# Antibody replacements against a putative mercury ion binding protein

The target is a putative mercury ion binding protein from Bacillota.

Target sequence: MTTVKIAGMSCNHCVMGVKKALSAIPGIENLQVEIGAARLEGNVDLEAVKRAIEEEGYEVVEVA

Starting antibody Fv, numbered sequentially along each chain: VH: QVQLKESGPGLVAPSQSLSITCTVSGFTFTRYVDHWVRQPPGKGLEWLGIIDAKDSALYDSALMSRLSISKDNSKSQVFLKMNSLQSTDTAMYYCASDLHIVDEAEDYWGQGTLVTVSA VL: DVLMTQTPLSLPVSLGDQASISCRSSQILQFDDGIDNLEWYLQKPGQSPKLLIYKASNLASGVPDRFSGSGSGTDFTLKISGVEAEDLGVYYCFQLGFETATFGGGTQLEIK

Co-folded model of the target and the binder:
Amino acid sequence: MTTVKIAGMSCNHCVMGVKKALSAIPGIENLQVEIGAARLEGNVDLEAVKRAIEEEGYEVVEVA
Amino acid sequence: QVQLKESGPGLVAPSQSLSITCTVSGFTFTRYVDHWVRQPPGKGLEWLGIIDAKDSALYDSALMSRLSISKDNSKSQVFLKMNSLQSTDTAMYYCASDLHIVDEAEDYWGQGTLVTVSA
Amino acid sequence: DVLMTQTPLSLPVSLGDQASISCRSSQILQFDDGIDNLEWYLQKPGQSPKLLIYKASNLASGVPDRFSGSGSGTDFTLKISGVEAEDLGVYYCFQLGFETATFGGGTQLEIK
């Protein structure tokens, strides 16, 4: 399980935007998004994840 | 240290428009999202709207036809415009910035600016 | 729109007492992730509001651990153990939903 910490999200509308963007990335399993974080499993291209979140206007601050 | 200051008109006539500027000083402005909140004298807090890092705004449903929120990241400023003012729009107007990450949250508020709508 | 109802409207306490404030929403606040994005704010006399609790139970940065939040769905509680003079003021619950946000009506904590 990978936790991506995200700044700039403030509402459930933001959560849905990130969910939609990340759902398009192959290999992600068990995606969960909340205000401030995305949690994901699977064989995942983390640079693609970061790009998708940043294209939505948010900032990735940590990947753990 | 993040600091916010609202600058508004003070006294406004009914039916006119309100413009308030929130100037944010400090580091990492783009990590925060910005709210506008008002408080009529002697009453509770009323949320007006939010603008996110992508300049997308959401508004209180009852006020959305009269509200506009925008920001200028290069100047670290957030703007509130409200049209068609009534005496019931008399309030202290606050801007606030917040940061929510999964395991931490912090907020900063301006001291507020009083707007009085009087004939 | 989500209505947030706080009780009581006024809560007189003695210093050192426990205080308990209720907030009820007209709709379940959990979004499809099971997270209650319910916040608590304190506005001390003559000051701007300040965040105390986020996601129903998490303390914001710098908030003393005598504050605690609990609840889920539609029924939420803020508790203050050992009330101090600096805790006096008006407490608001707040929800930021899918399209809009709502403050509760406020609860004034005051010395009896």
């Amino acid at each position: 399980m990978t936790t991506v910490k995200i700044a700039g999200m403030s509402c459930n509308h933001c959560v849905m935007g990130v969910k939609k963007a990340l759902s398009a990335i192959p290999g992600i399993e068990n995606l969960q998004v909340e205000i401030g974080a995305a949690r994901l499993e699977g064989n995942v291209d983390l640079e693609a994840v970061k790009r998708a979140i940043e294209e939505e206007g948010y900032e990735v601050v940590e990947v753990a | 240290q993040v600091q916010l200051k609202e600058s508004g008109p003070g006294l406004v006539a009914p039916s006119q428009s309100l413009s308030i500027t929130c100037t944010v000083s400090g580091f990492t402005f783009t990590r925060y999202v910005d709210h506008w909140v008002r408080q009529p004298p002697g009453k509770g807090l009323e949320w007006l709207g939010i603008i996110d890092a992508k300049d997308s705004a959401l508004y209180d449903s009852a006020l959305m036809s009269r509200l506009s929120i925008s920001k200028d990241n290069s100047k670290s400023q957030v703007f509130l415009k409200m049209n068609s003012l009534q005496s019931t729009d008399t309030a202290m107007y606050y801007c606030a910035s917040d940061l929510h990450i999964v395991d931490e949250a912090e907020d900063y508020w301006g001291q507020g600016t009083l707007v009085t709508v009087s004939a | 729109d989500v209505l947030m109802t706080q009780t009581p409207l006024s809560l007189p306490v003695s210093l050192g007492d426990q205080a308990s404030i209720s907030c009820r929403s007209s709709q379940i606040l959990q979004f499809d992730d099971g997270i209650d994005n319910l916040e608590w704010y304190l506005q001390k006399p003559g000051q701007s509001p300040k965040l105390l609790i986020y996601k129903a139970s998490n303390l914001a940065s710098g908030v003393p651990d005598r504050f605690s939040g609990s609840g889920s769905g539609t029924d939420f509680t803020l508790k203050i153990s050992g009330v101090e003079a600096e805790d006096l003021g008006v407490y608001y619950c707040f929800q930021l939903g899918f399209e809009t946000a709502t403050f509760g009506g406020g609860t004034q904590l005051e010395i009896k």

All structures and binding changes here are computed predictions, not experimental observations.

1. What happens with heavy I101→S and light F98→P? Heavy I101 rests against target K5 and V61, and light F98 against target N12, H13 and M16. The mutant is expected to hurt binding, so the starting design remains the reference. Neither new residue can be placed with confidence. Removing two large hydrophobic side chains may be the cause, though their effects cannot be separated.

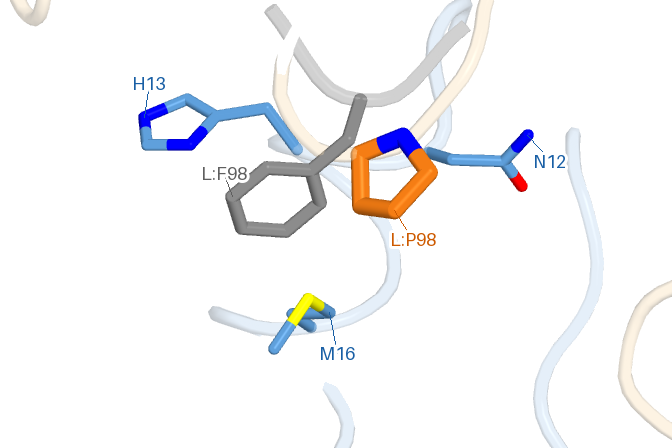
Light F98→P beside target N12, H13 and M16, with the old side chain gray, the new one orange and target residues blue. The close-ups each come from a single predicted structure, whose polar contacts are dashed; only those that persist from model to model count as bonds in the text.

2. How do heavy R31→G and light L96→I fare? The arginine lies against target A7, E59 and V61, forming a salt bridge with E59 and a backbone hydrogen bond with G8. The leucine touches target S10 and C11. Little change in binding is expected, and the reference stays. Glycine keeps only the backbone bond and isoleucine only the C11 contact, suggesting that the salt bridge is dispensable.

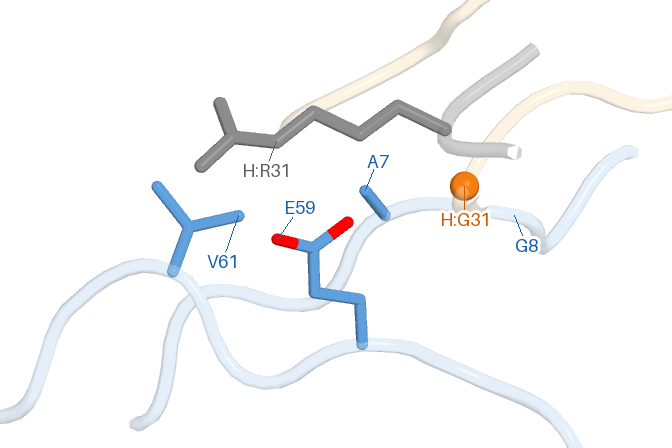
Heavy R31→G with target A7, G8, E59 and V61.

3. What about heavy I101→V, light N37→Y and light F98→V together? Heavy I101 and light F98 have their original contacts, while light N37 hydrogen bonds to target N12 and leans on I35. This mutant is expected to bind about as well as the reference and is set aside. The heavy valine packs against target K5 and A7, the tyrosine bonds to the backbone of target I35, and the light valine reaches only target N12. Light D32 loses its salt bridge to target K19. Gains and losses may cancel.

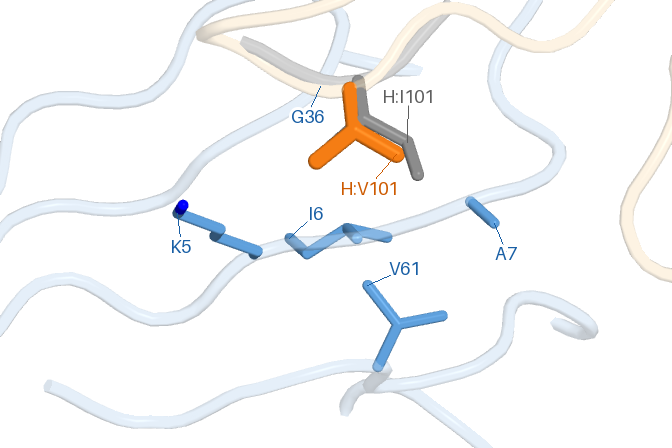
Heavy I101→V with target K5, I6, A7, G36 and V61.

4. What comes of heavy V33→N and A53→V? Heavy V33 sits against target G8 and S10, and heavy A53 just brushes target G8 and G57. The pair is expected to help, and the mutant becomes the reference. Asparagine hydrogen bonds to the G8 backbone, while the new valine packs against target G8 and Y58. Glycine leaves its backbone accessible, which plausibly suits both a polar partner and some added bulk. Either replacement could be responsible.

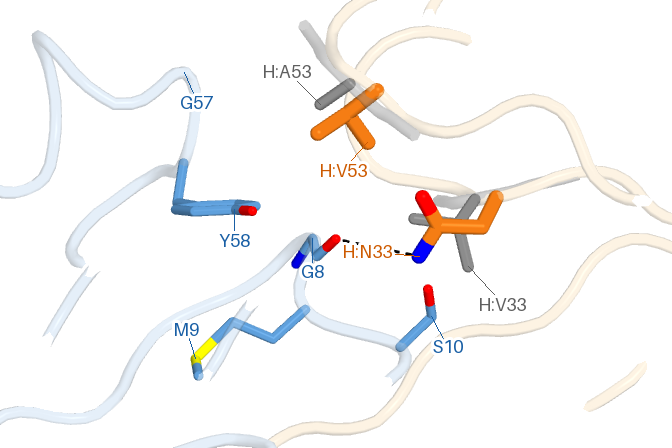
Heavy V33→N and A53→V with target G8, M9, S10, G57 and Y58.

5. What does light K55→V do? The lysine forms a salt bridge with target E34, packs against target I35 and hydrogen bonds to its backbone. The replacement is expected to hurt and is dropped. Valine makes no lasting contact with the target, probably because it lacks both the reach and the positive charge needed to meet the glutamate.

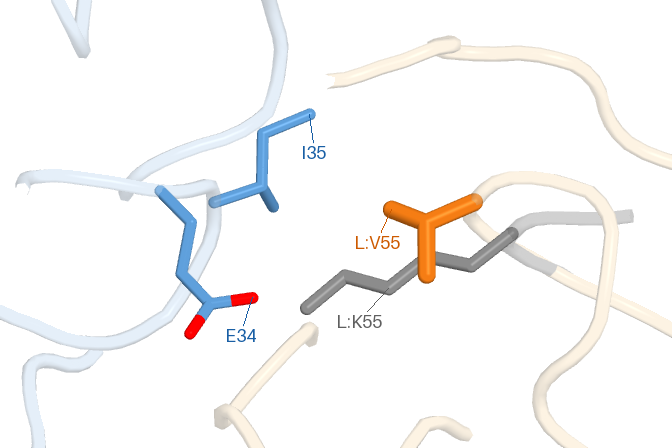
Light K55→V with target E34 and I35.

6. How does light N37→V compare? In the current reference, this asparagine simply rests against target I35. Valine is expected to hurt binding, so the asparagine stays. The packing survives, and light D33 even gains a salt bridge to target K19, so the contacts do not explain the result. Losing a side chain capable of hydrogen bonding is one possibility.

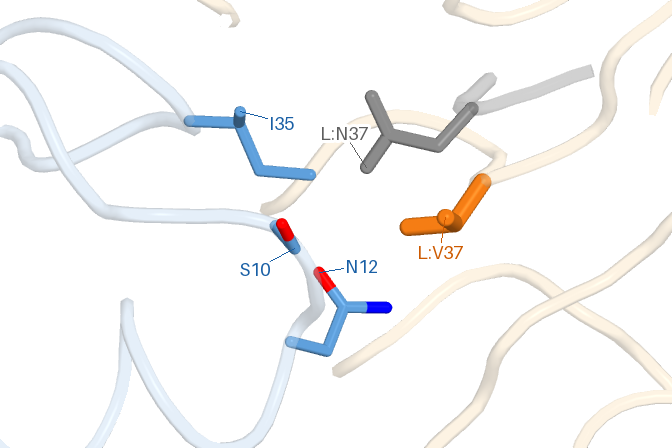
Light N37→V with target S10, N12 and I35.

7. What follows from heavy H100→R? The histidine, in the third heavy loop, packs against target I35. Arginine is expected to help and is carried into the new reference. Yet it only grazes target I6, A7, M9, I35 and G36, and heavy R31 loses its packing against target E59. The replacement is tested alone, but the contacts offer no clear reason for the gain.

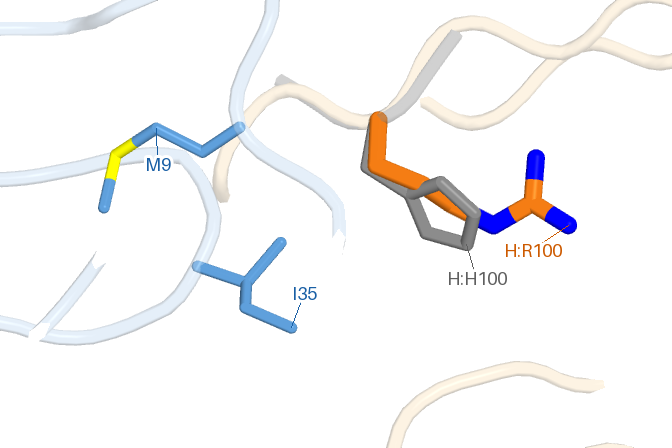
Heavy H100→R with target M9 and I35.

8. What is the effect of light D33→N with light G97→F? The aspartate skims target V33, E34 and I35, and the glycine skims target C11 and N12. No real difference in binding is expected, and neither replacement is kept. Asparagine remains at the margin. Phenylalanine packs against N12 and bonds to it backbone to backbone, but light F31, L96 and F98 each lose a contact, perhaps offsetting that gain.

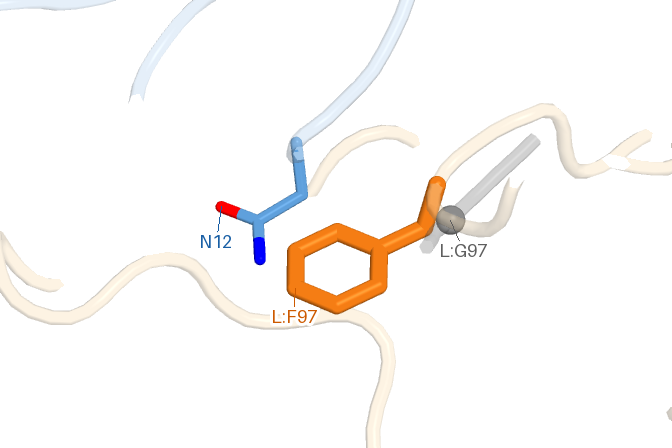
Light G97→F with target N12.

9. What happens with heavy I50→P? The isoleucine makes only glancing contact with target S10. The mutant is expected to hurt binding and is discarded. Proline has no stable target contact, and although heavy R31 and N33 gain packing, heavy V53 loses target G8 and heavy K54 loses target Y58. Proline restricts the backbone and cannot donate a hydrogen bond, so it may disturb the loop that follows.

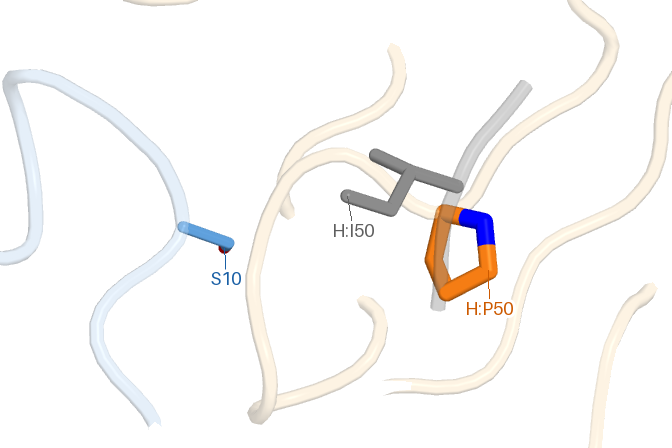
Heavy I50→P with target S10.

10. Where do heavy V102→A and light G97→L lead? The valine touches target K5, E34, G36 and A37 and shares a backbone hydrogen bond with G36. The glycine lies close to target C11 and N12. Binding is expected to stay much the same, leaving the reference in place. Alanine retains the K5 contact and the G36 bond, and leucine adds a backbone bond to N12. Heavy D103 trades its salt bridge from target K5 to R39. The valine's extra packing may count for little.

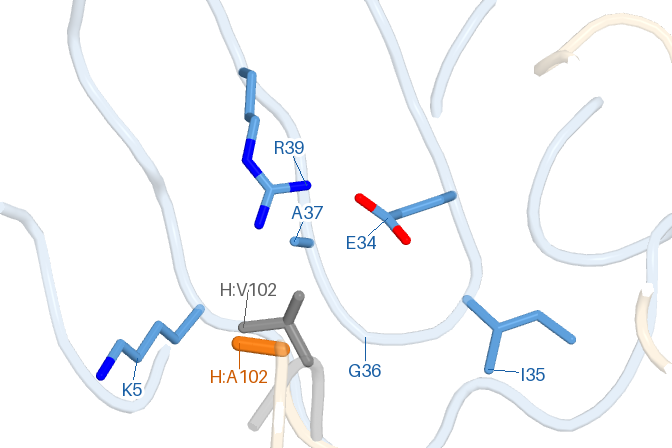
Heavy V102→A with target K5, E34, I35, G36, A37 and R39.

11. What if heavy V102→A joins light D33→N and light L96→H? Heavy V102 has the contacts just described, light D33 skims target V33 through I35, and light L96 rests on target C11. This combination is expected to help, and all three enter the reference. Alanine keeps its bond to target G36, asparagine bonds to the backbone of target V33, and histidine to that of target S10. Light N37 and G97 also gain bonds to target N12, as does heavy K54 to target E56. These bonds plausibly outweigh some lost packing. Histidine is the only replacement not tried before, but it is not tested alone.

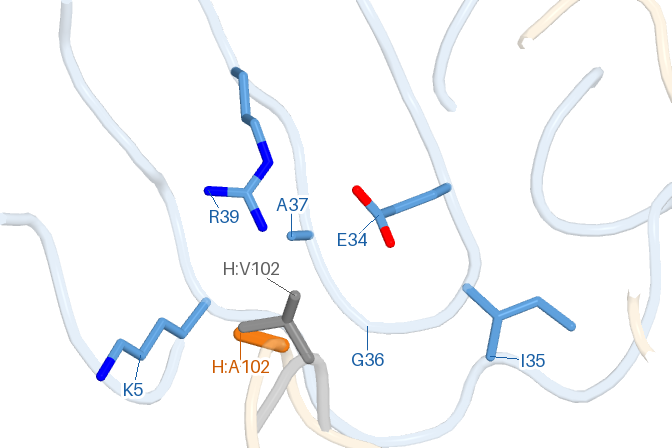
Heavy V102→A with target K5, E34, I35, G36, A37 and R39.

12. How does light G97→L fare on its own? The glycine now hydrogen bonds to target N12 through its backbone. Here leucine is expected to hurt, and glycine is retained. Leucine keeps a backbone bond and packs against N12, but the bonds from light N33 to target V33 and heavy K54 to target E56 vanish. Heavy D103 also approaches the like-charged target E34. Bulk here passed in earlier pairs, so the cost probably depends on the surrounding residues.

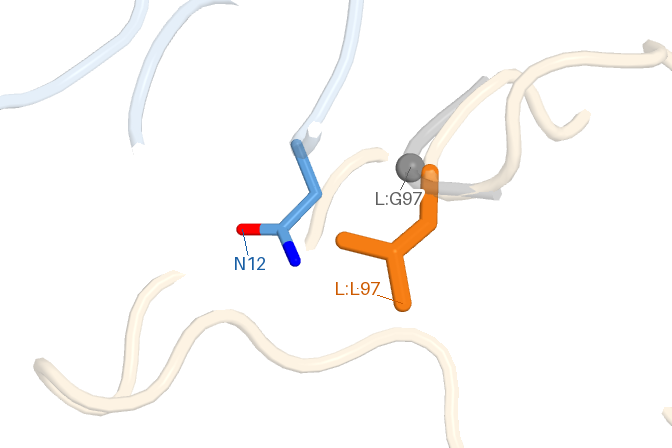
Light G97→L with target N12.

13. What do heavy N33→V and light F31→L bring? The asparagine bonds to the backbone of target G8, and the phenylalanine covers target N12, V15 and M16. Together the replacements are expected to hurt, and the reference holds. Valine touches target S10 but cannot make the hydrogen bond, while leucine reaches only N12. Either loss could account for the result.

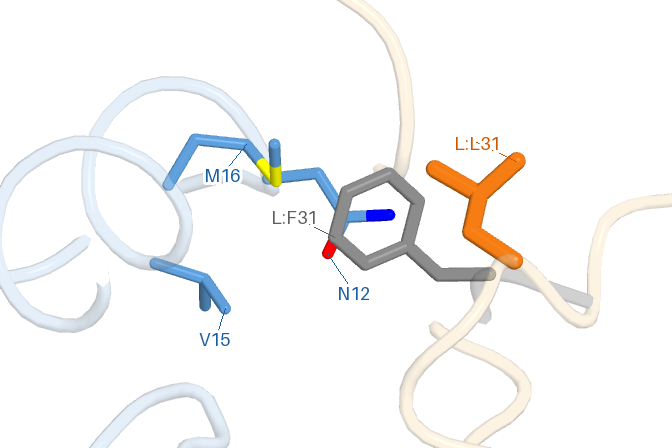
Light F31→L with target N12, V15 and M16.

14. What about heavy I101→P with light F31→A? The isoleucine lies against target K5 and A7, and the phenylalanine against the helix bearing target N12, V15 and M16. This mutant is expected to hurt binding severely and is set aside. Proline merely grazes target K5, I6 and G36, and alanine hardly reaches N12. Two separate patches of packing are lost at once, and proline may also distort its loop.

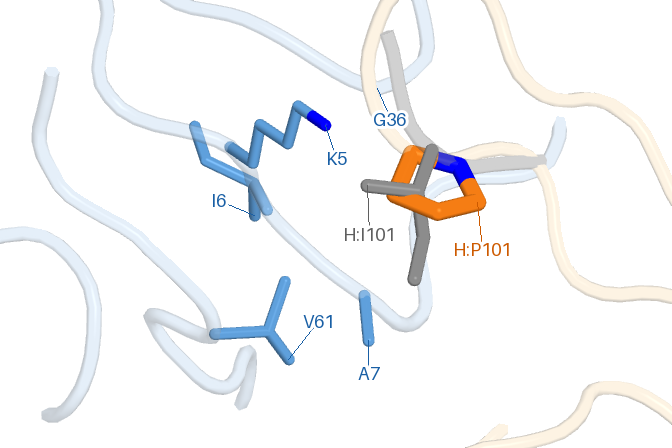
Heavy I101→P with target K5, I6, A7, G36 and V61.

15. How do light N37→Y and light T100→L turn out? The asparagine bonds to target N12 and touches I35, while the threonine has no persistent target contact. The two are expected to help, giving a new reference. Tyrosine packs against I35 and bonds to its backbone, and leucine stays clear of the target. Light E99 gains contact with target C11, though light F31 loses target V15 and M16. Tyrosine offers a hydrogen bond that valine could not, but it also appeared in a neutral mutant, and leucine may act indirectly.

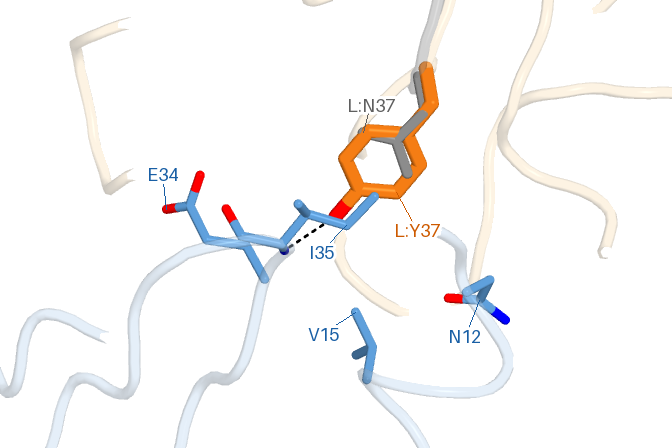
Light N37→Y with target N12, V15, E34 and I35.

16. What results from heavy N33→D and light H96→K? The asparagine bonds to the backbone of target G8, and the histidine to that of target S10. The pair is expected to hurt a great deal and is dropped. Both bonds disappear, with aspartate only brushing target G8, M9 and S10, and lysine target S10, C11 and I35. Charged groups may be costly to bury beside this uncharged loop, though neither is tested separately.

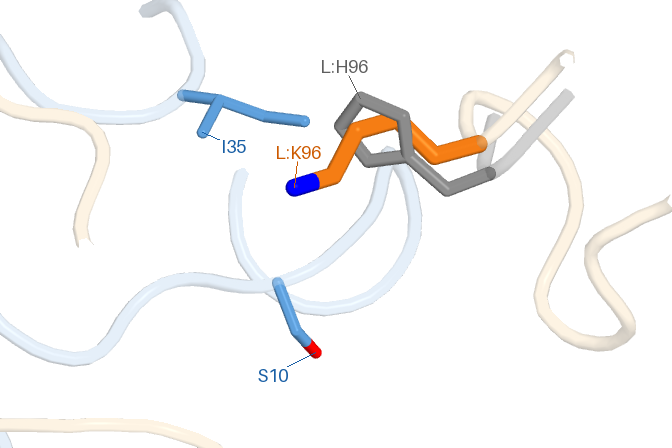
Light H96→K with target S10 and I35.

The best design overall is mutant 15, which has a confidently modelled interface and is predicted to bind far better than the start. It carries heavy V33→N, A53→V, H100→R and V102→A, with light D33→N, N37→Y, L96→H and T100→L.

Final sequences: VH: QVQLKESGPGLVAPSQSLSITCTVSGFTFTRYNDHWVRQPPGKGLEWLGIIDVKDSALYDSALMSRLSISKDNSKSQVFLKMNSLQSTDTAMYYCASDLRIADEAEDYWGQGTLVTVSA VL: DVLMTQTPLSLPVSLGDQASISCRSSQILQFDNGIDYLEWYLQKPGQSPKLLIYKASNLASGVPDRFSGSGSGTDFTLKISGVEAEDLGVYYCFQHGFELATFGGGTQLEIK

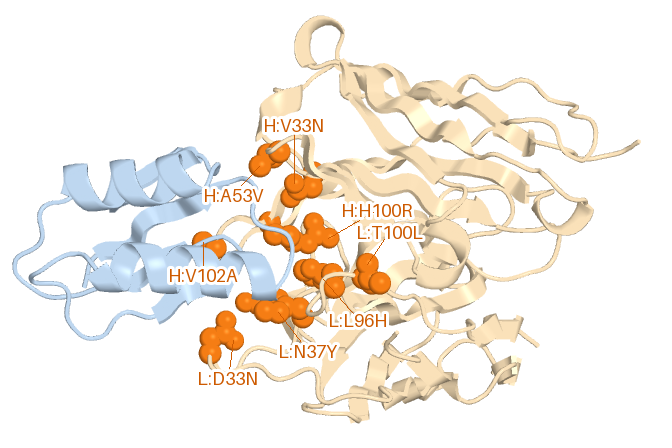
The final complex, with the target pale blue, the antibody pale orange and side chains that differ from the start as orange spheres.

The predictions favor a binder that hydrogen bonds to this target's exposed backbone. That means neutral polar side chains at heavy 33 and light 96 for target G8 and S10, with light N33 and Y37 meeting target V33 and I35. Heavy 102 and light 97 can be small, since they bond through their own backbones to target G36 and N12.

Around these bonds, the predictions favor lysine at light 55 for target E34 and arginine at heavy 100 beside target I35. Hydrophobic packing comes from heavy V53 against target G8 and Y58, heavy I101 against target K5 and A7, and light F31 against target N12.

On single replacements, the predictions argue against valine at light 37 or 55, proline at heavy 50, and leucine at light 97 once the surrounding bonds have formed. Less certainly, because the evidence comes from pairs, they disfavor charges at heavy 33 and light 96, serine or proline at heavy 101, and a smaller side chain at light 31.